# Design review: a minibinder against a SnoaL-like domain-containing protein

The target was a SnoaL-like domain-containing protein from Pseudomonadota.

Target sequence: MSTKIGRVSRREILGGIGAGLAAGACAAQSATGCGGLTREEFQRYLDLFNANDPRFLEYYHDDVVLELGATTIRTPQGIRDFYAEVKAHIHEKVELAHFVADATGIAAELPTEFRVYRDWENGFFQRPLKAGEVMRTISFVLYRVEDRRFRHIRSARYRLVHDWRMES

Starting binder: SVERDQRRLARLRRILARVRALMRDPGVSPAERQVLQAVARILIRLIRGLERRLRGEIRAEVIRRLRRSQ

Predicted starting complex, target first:
């Protein structure tokens, strides 16, 4: 696979384009859980994800696409396999600071802590990681929702709170 | 209520301002900027809808006052 294109950057979910739904009816029902996910349902997804409970996979559409920078992961199986390796080395804790939704999808502001509990030499993060290292970020993540499941997930990490460092 | 919608509107405007500042940051990649543009579009739509709702809430209150004075 060629990687000769310029500096590869982290990619995030693009989900908001082209949703021309009846905003009035959808907005009212979105406040009450119509068609999309409520803040509470989205929080449950994050809780399952943080706990590494496989029920988090039930939130994905069969044809889901997850974009993480230059990496694209397709299907719930692909996401499961990807996070199985990550979670074997890192406790990831995703918090929900802001939840914004309309007929086009969900934009969530997600402060995230990555805590290494097992050494990881050649993983996703492109550097050796030692148990005890922690990185904290804040990203906006876009979720396009179809049939109450995530169809397309993109995020922009807009702030590195601190890079990998040993903690206590 | 008018107060709740005003508070939500203020919060959405602050988030949009932060997103717009990030889109101007040269440290943000083109791909990340495209995502931030999509976030901004959602925020703008919500802000405009909330502004319309707030104007309607105020108008409805004025009408109710006029009808009660009959």
């Amino acid at each position: 696979m060629s990687t000769k294109i310029g500096r590869v950057s982290r990619r995030e979910i693009l989900g908001g384009i082209g949703a021309g739904l009846a905003a009035g009816a959808c907005a009212a029902q979105s406040a009450t859980g119509c068609g999309g996910l409520t803040r509470e349902e989205f929080q449950r997804y994050l809780d399952l994800f943080n706990a590494n409970d496989p029920r988090f996979l039930e939130y994905y559409h069969d044809d889901v696409v997850l974009e993480l920078g230059a990496t694209t992961i397709r299907t719930p199986q692909g996401i499961r396999d990807f996070y199985a390796e990550v979670k074997a080395h890192i406790h990831e804790k995703v918090e929900l600071a802001h939840f914004v939704a309309d007929a086009t999808g969900i934009a969530a502001e997600l402060p995230t802590e990555f805590r290494v509990y097992r050494d990881w030499e050649n993983g996703f993060f492109q550097r050796p990681l030692k148990a005890g290292e922690v990185m904290r970020t804040i990203s906006f993540v876009l979720y396009r929702v179809e049939d109450r499941r995530f169809r397309h997930i993109r995020s922009a990490r807009y702030r590195l709170v601190h890079d990998w460092r040993m903690e206590s | 209520s008018v107060e709740r919608d005003q508070r939500r509107l203020a919060r959405l405007r602050r988030i949009l301002a932060r997103v717009r500042a990030l889109m101007r940051d040269p440290g943000v990649s083109p791909a990340e900027r495209q995502v931030l543009q999509a976030v901004a579009r959602i925020l703008i739509r919500l802000i405009r809808g909330l502004e319309r709702r707030l104007r309607g809430e105020i108008r409805a209150e004025v009408i109710r006052r006029l009808r009660r004075s009959q």

All structures and binding outcomes here were computed, and none was measured.

## 1. Binder positions 18, 35 and 45

Changing arginine 18 to valine, valine 35 to isoleucine and arginine 45 to threonine made predicted binding far weaker, leaving no reliable pose. The arginines had formed salt bridges with target Glu109 and Asp102, respectively, which neutral side chains cannot do. No substitution could be blamed individually, and the starting design remained the incumbent.

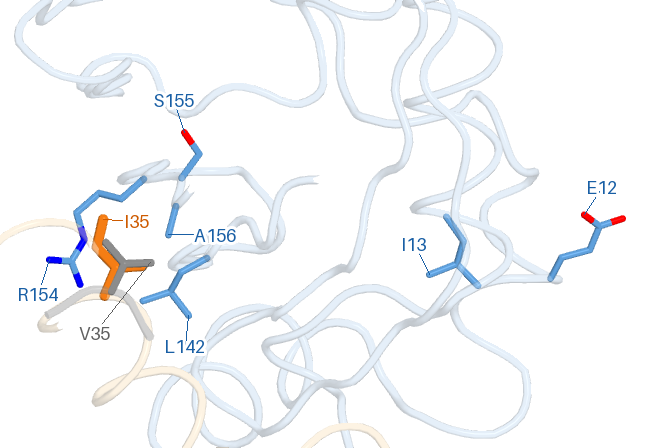
Valine 35 to isoleucine near target Arg154, Ser155 and Ala156, with the old side chain gray, the new one orange and target residues blue. In every panel, a dashed line is a polar contact in that particular model; a bond that most other predictions lack is treated as absent in the text.

## 2. Binder position 35

With valine 35 to alanine alone, predicted affinity fell steeply and the binder could not be placed with confidence. Val35, in the second helix, had rested against target strand residues Arg154, Ser155 and Ala156. A methyl group was probably too small to fill that space.

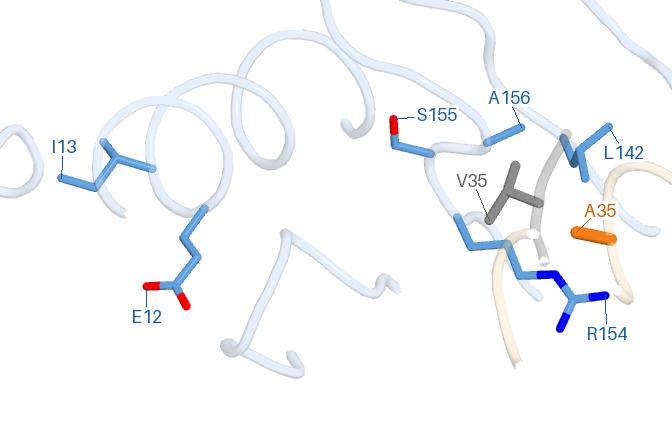
Valine 35 to alanine near target Arg154, Ser155 and Ala156.

## 3. Binder positions 35, 36 and 42

Together, valine 35 to threonine, leucine 36 to phenylalanine and isoleucine 42 to tyrosine raised predicted affinity, giving a new incumbent. Thr35, shaped like valine, kept the same partners. Phe36 reached beyond target Ala156 to the rings of Phe140 and Tyr158.

Where Ile42 had met only target Asp102, Tyr42 also lay against Gly105, Ile106, Ala107 and Leu142, hydrogen bonding to the Asp102 side chain and the Asp102 and Gly105 backbone. The pose shifted, costing binder Val39 and Leu43 some packing. Broader aromatic coverage plausibly helped, though no substitution was isolated.

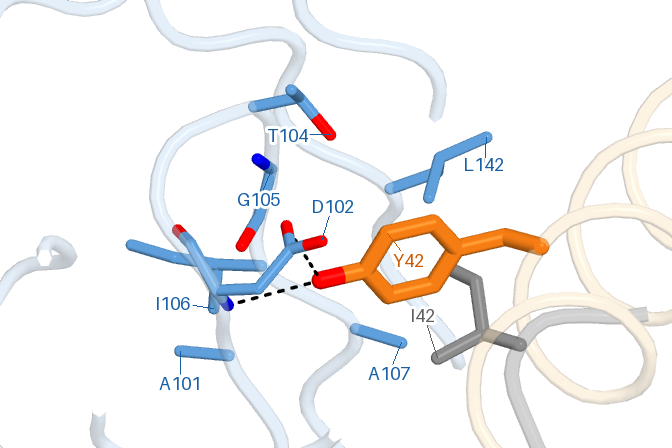
Isoleucine 42 to tyrosine among target Asp102, Gly105, Ile106, Ala107 and Leu142.

## 4. Binder positions 8 and 53

Arginine 8 to lysine with arginine 53 to lysine was predicted to impair binding. Arg8 had hydrogen bonded to target Thr32, and Arg53 had grazed Ser30; neither lysine held a lasting contact. Charge was conserved, so arginine's reach or bonding geometry may have mattered. Both arginines stayed.

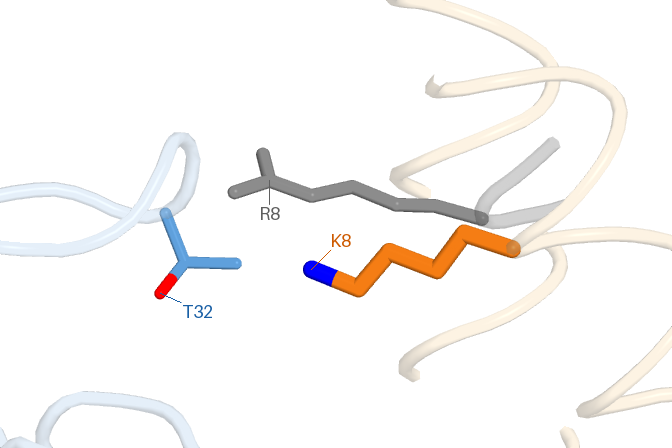
Arginine 8 to lysine beside target Thr32.

## 5. Binder positions 34, 35 and 36

After glutamine 34 to tryptophan, threonine 35 to glutamate and phenylalanine 36 to tryptophan, predicted binding was much weaker, with no trustworthy pose. Gln34 had only skimmed target Arg154, but its two neighbours had sat against the Ala156 strand. Extra bulk or buried charge could explain the loss, and the set was dropped.

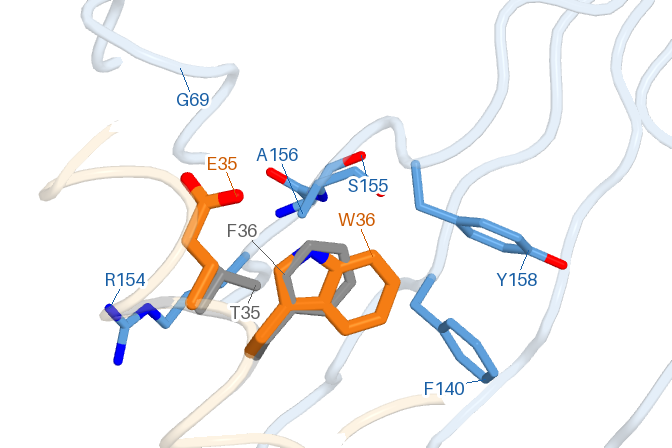
Phenylalanine 36 to tryptophan and threonine 35 to glutamate, overlaid on the earlier pose near target Phe140, Ala156 and Tyr158.

## 6. Binder position 36

Phenylalanine 36 to lysine sharply lowered predicted affinity, and no dependable pose emerged. The patch formed by target Phe140, Ala156 and Tyr158 is largely nonpolar and probably could not compensate for burying a charge. Phe36 stayed.

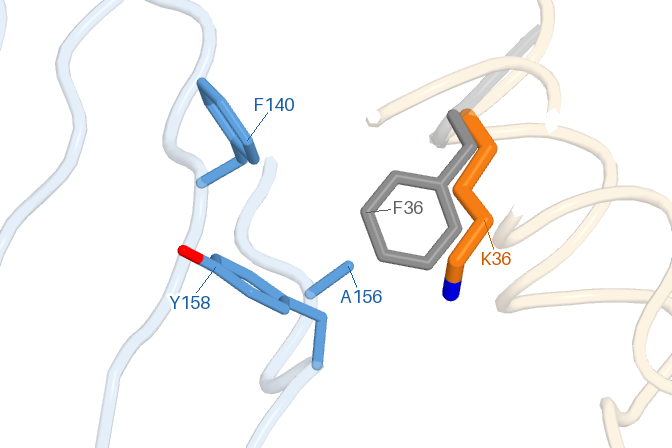
Phenylalanine 36 to lysine, overlaid on the earlier pose near target Phe140, Ala156 and Tyr158.

## 7. Binder positions 42, 43 and 45

Tyrosine 42 to asparagine, leucine 43 to phenylalanine and arginine 45 to glutamine were predicted to impair binding severely, leaving the pose uncertain. Leu43 had merely brushed target Val100. Losing the Tyr42 network and the Arg45 salt bridge, both involving target Asp102, seemed the likelier cause. The incumbent stood.

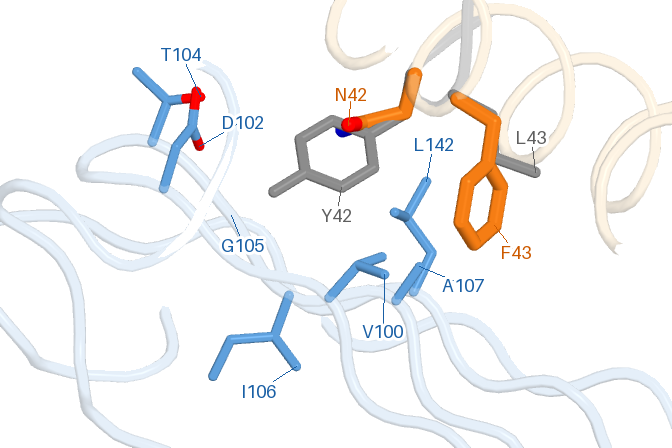
Tyrosine 42 to asparagine and leucine 43 to phenylalanine, overlaid on the earlier pose near target Val100, Asp102 and Leu142.

## 8. Binder positions 12, 32 and 38

Predicted affinity fell with leucine 12 to alanine, glutamate 32 to phenylalanine and alanine 38 to leucine. Phe32 added contact with target Arg157, and Leu38 settled against Arg154. However, Ala12 nearly lost target Val100, and binder Arg45 lost its bonds to Asp102 and Thr104. These losses may have outweighed the gains, and nothing was carried forward.

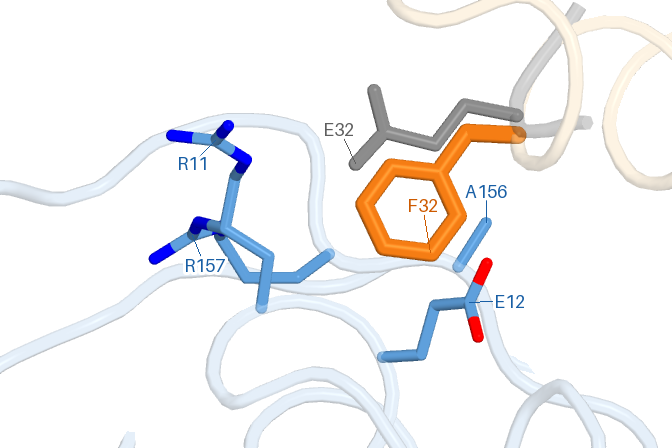
Glutamate 32 to phenylalanine near target Ala156 and Arg157, with the old binder overlaid on the new pose.

## 9. Binder position 39

Valine 39 to leucine strengthened predicted binding and was adopted. Val39 had hardly reached target Leu142, whereas leucine met Ala107, Phe140 and Leu142. The longer side chain apparently filled a hydrophobic gap, and the gain came despite binder Arg45 losing its salt bridge to target Asp102.

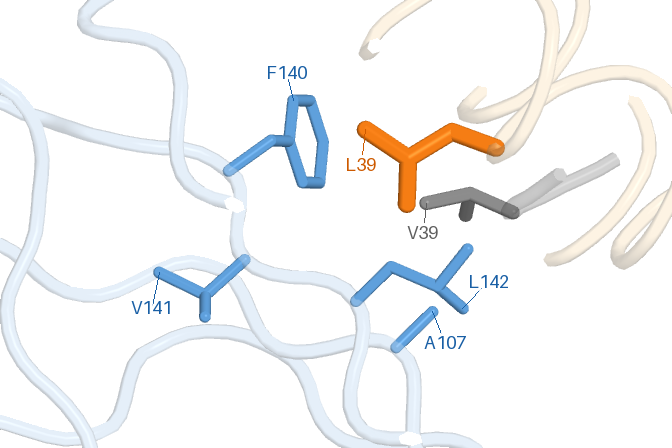
Valine 39 to leucine among target Ala107, Phe140 and Leu142.

## 10. Binder positions 27 and 32

Glycine 27 to glutamate with glutamate 32 to aspartate was predicted to improve binding, and both joined the incumbent. Loop residue 27 traded a backbone hydrogen bond with target Arg11 for a glancing contact with Arg7. Residue 32 gave up its salt bridge to target Arg11, kept Ala156 and gained a hydrogen bond to the Arg157 backbone. The shorter acid may have suited that strand, but it was not tested alone.

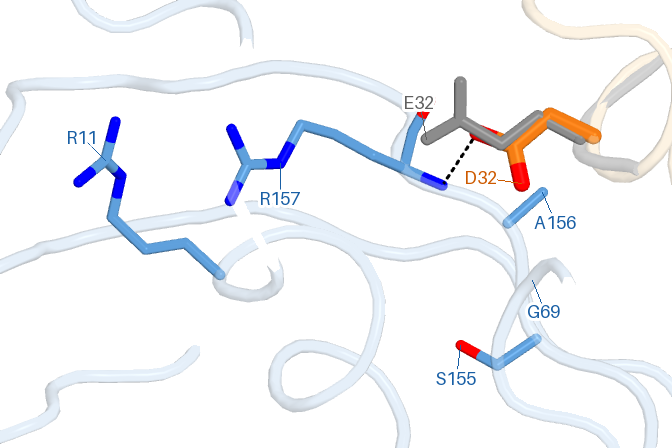
Glutamate 32 to aspartate near target Arg11, Ala156 and Arg157.

## 11. Binder positions 27, 35 and 46

Combining glutamate 27 to phenylalanine, threonine 35 to aspartate and leucine 46 to histidine made predicted binding far weaker, without a credible pose. Asp35 put charge where threonine had fitted, while His46 added polarity where leucine had covered target Val100 and Asp102. Either could have hurt, and all three substitutions were discarded.

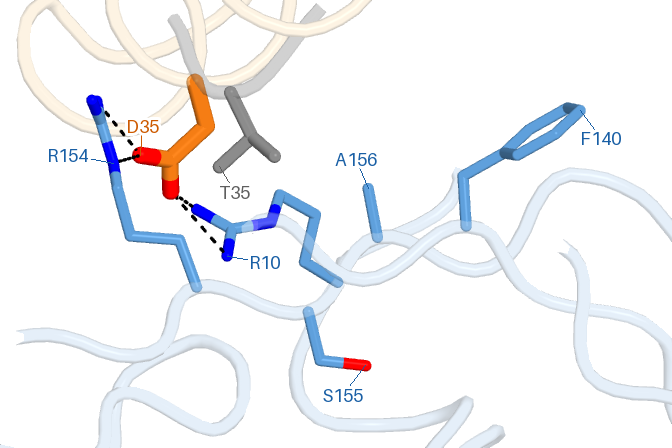
Threonine 35 to aspartate near target Arg154, Ser155 and Ala156.

## 12. Binder position 15

Isoleucine 15 to leucine left predicted affinity essentially unchanged. This first-helix residue kept target Phe140 but lost His98, and binder Asp32 lost its bond to the target Arg157 backbone. Neither contact appeared decisive. Ile15 stayed.

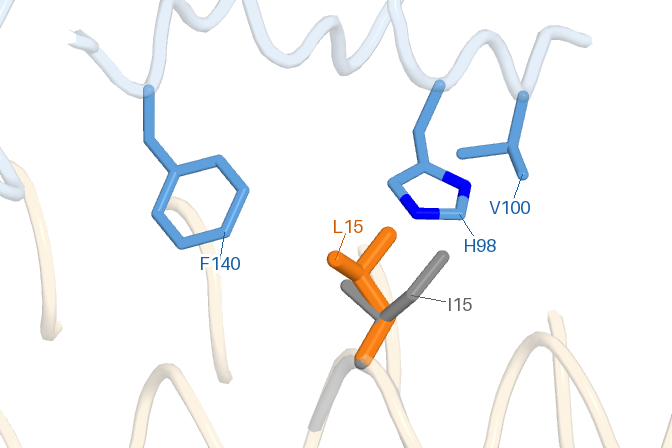
Isoleucine 15 to leucine near target His98 and Phe140.

## 13. Binder position 22

Predicted affinity rose with leucine 22 to alanine, which entered the incumbent. Alanine still touched target Tyr158, and binder Arg18 and Phe36 gained packing against that ring, although Ile15 lost target Phe140. Trimming the side chain may have let its neighbours approach the tyrosine.

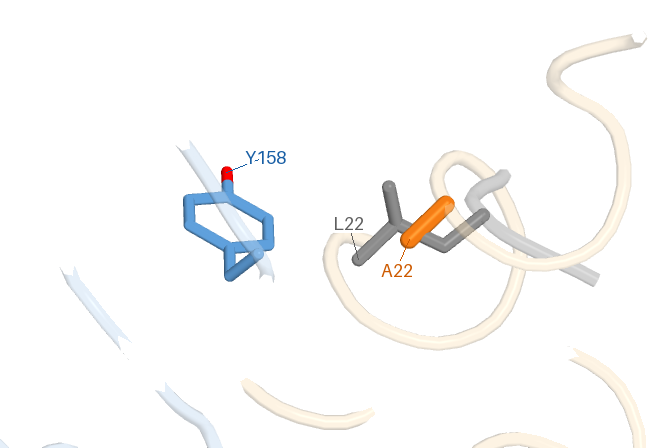
Leucine 22 to alanine beside target Tyr158.

## 14. Binder position 15

Isoleucine 15 to tyrosine made little difference to predicted binding. The residue exchanged target His98 for Val100, Ala107, Phe140 and a hydrogen bond to the Ala108 backbone. Binder Arg18 gained target Phe140 while Phe36 lost Tyr158, so the changes may have cancelled. Ile15 was again retained.

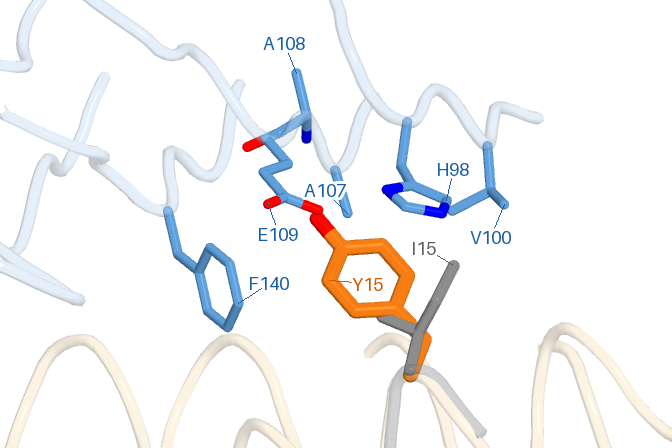
Isoleucine 15 to tyrosine among target Val100, Ala107, Ala108 and Phe140.

## 15. Binder position 43

With leucine 43 to phenylalanine, predicted affinity held about steady, so Leu43 stayed. The ring firmed up marginal contacts with target Val100 and Ala107, but binder Leu39, Tyr42 and Leu46 each lost some packing, suggesting that contact was merely redistributed. This tolerance, albeit in a later background, pointed to the other substitutions in round 7.

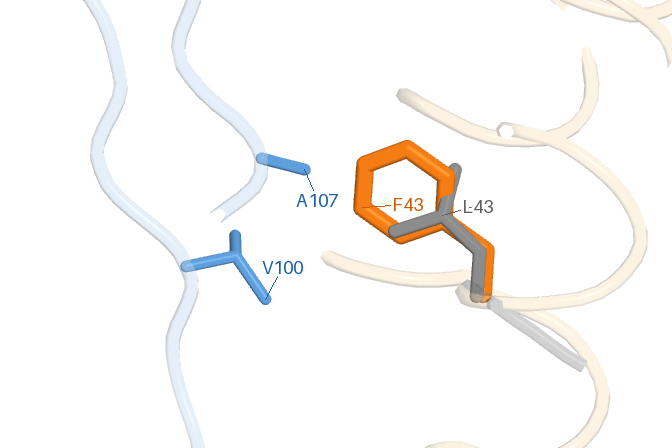
Leucine 43 to phenylalanine near target Val100 and Ala107.

## 16. Binder positions 22, 32 and 38

Alanine 22 to aspartate, aspartate 32 to glutamate and alanine 38 to leucine greatly weakened predicted binding and were dropped. Asp22 formed a salt bridge with target Arg157 but left Tyr158, as did binder Arg18. Glu32 kept the backbone bond but lost target Ala156, while Leu38 met Arg154. The new salt bridge apparently could not make up for the lost packing.

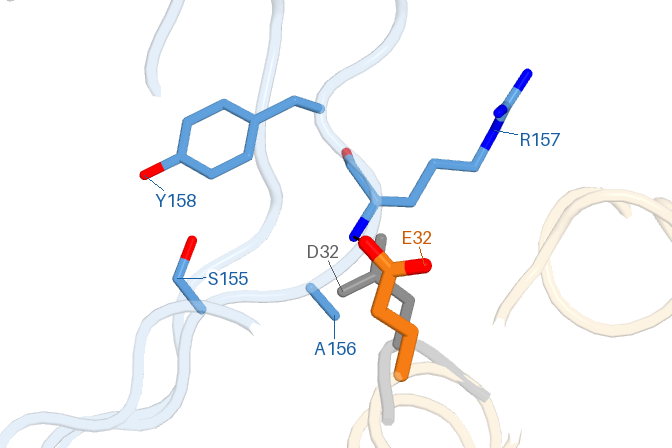
Aspartate 32 to glutamate near target Ala156, Arg157 and Tyr158.

## 17. Binder positions 38 and 43

Predicted affinity fell heavily with alanine 38 to lysine and leucine 43 to arginine, and the incumbent stood. Ala38 had lightly touched target Leu142 and Arg154, and Leu43 had grazed Val100 and Ala107. The binder adopted a different pose in which neither new residue held contact. Long cations probably suited neither the nonpolar surface nor the nearby target arginine.

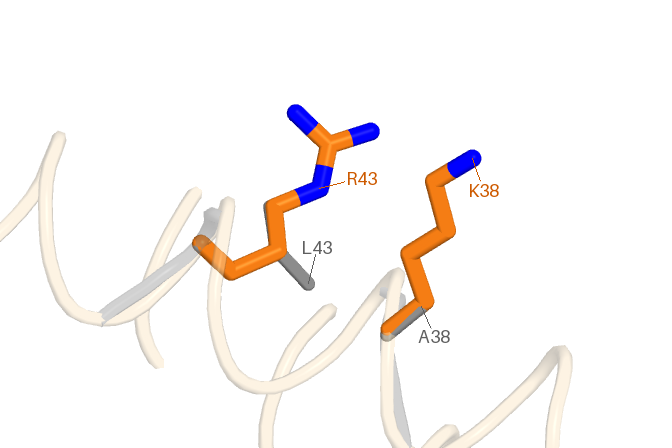
Alanine 38 to lysine and leucine 43 to arginine, with the old binder overlaid on the new pose and no target residue close enough to draw.

## What the predictions favor

The best design came from round 13, carrying Ala22, Glu27, Asp32, Thr35, Phe36, Leu39 and Tyr42. Its predicted binding was far stronger than the starting binder's, with a confidently modelled interface.

Final binder: SVERDQRRLARLRRILARVRAAMRDPEVSPADRQTFQALARYLIRLIRGLERRLRGEIRAEVIRRLRRSQ

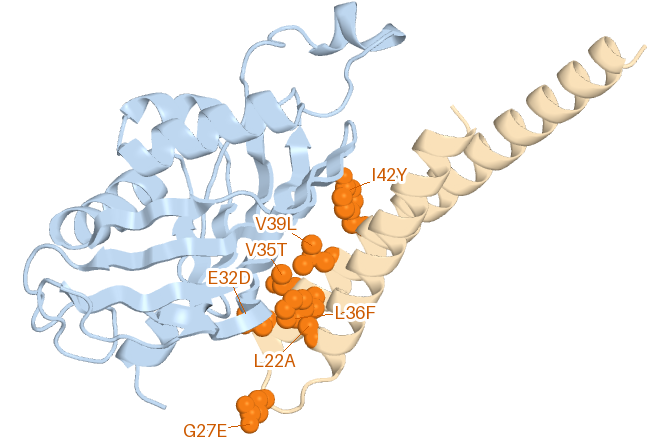
The final complex, with the target pale blue, the binder pale orange and side chains that differ from the start as orange spheres.

The predictions favored a second helix laid across the target's strands. It carried a small branched residue at 35 against target Arg154 to Ala156, phenylalanine at 36 against Phe140 and Tyr158, and leucine at 39 against Ala107, Phe140 and Leu142. Tyrosine at 42 supplied packing and hydrogen bonds around target Asp102, and aspartate at 32 bonded to the Arg157 backbone, though both were adopted only in combinations.

In the first helix, the models preferred alanine to leucine at 22, with Arg18 reaching target Glu109 and Tyr158. Binder positions 15 and 43 accepted aromatic residues without predicted gain.

The clearest things to avoid were alanine at 35 and lysine at 36. Combined substitutions also argued, less directly, against charge at 22, 35, 38 or 43, leucine at 38, and replacing the binder's contacting arginines.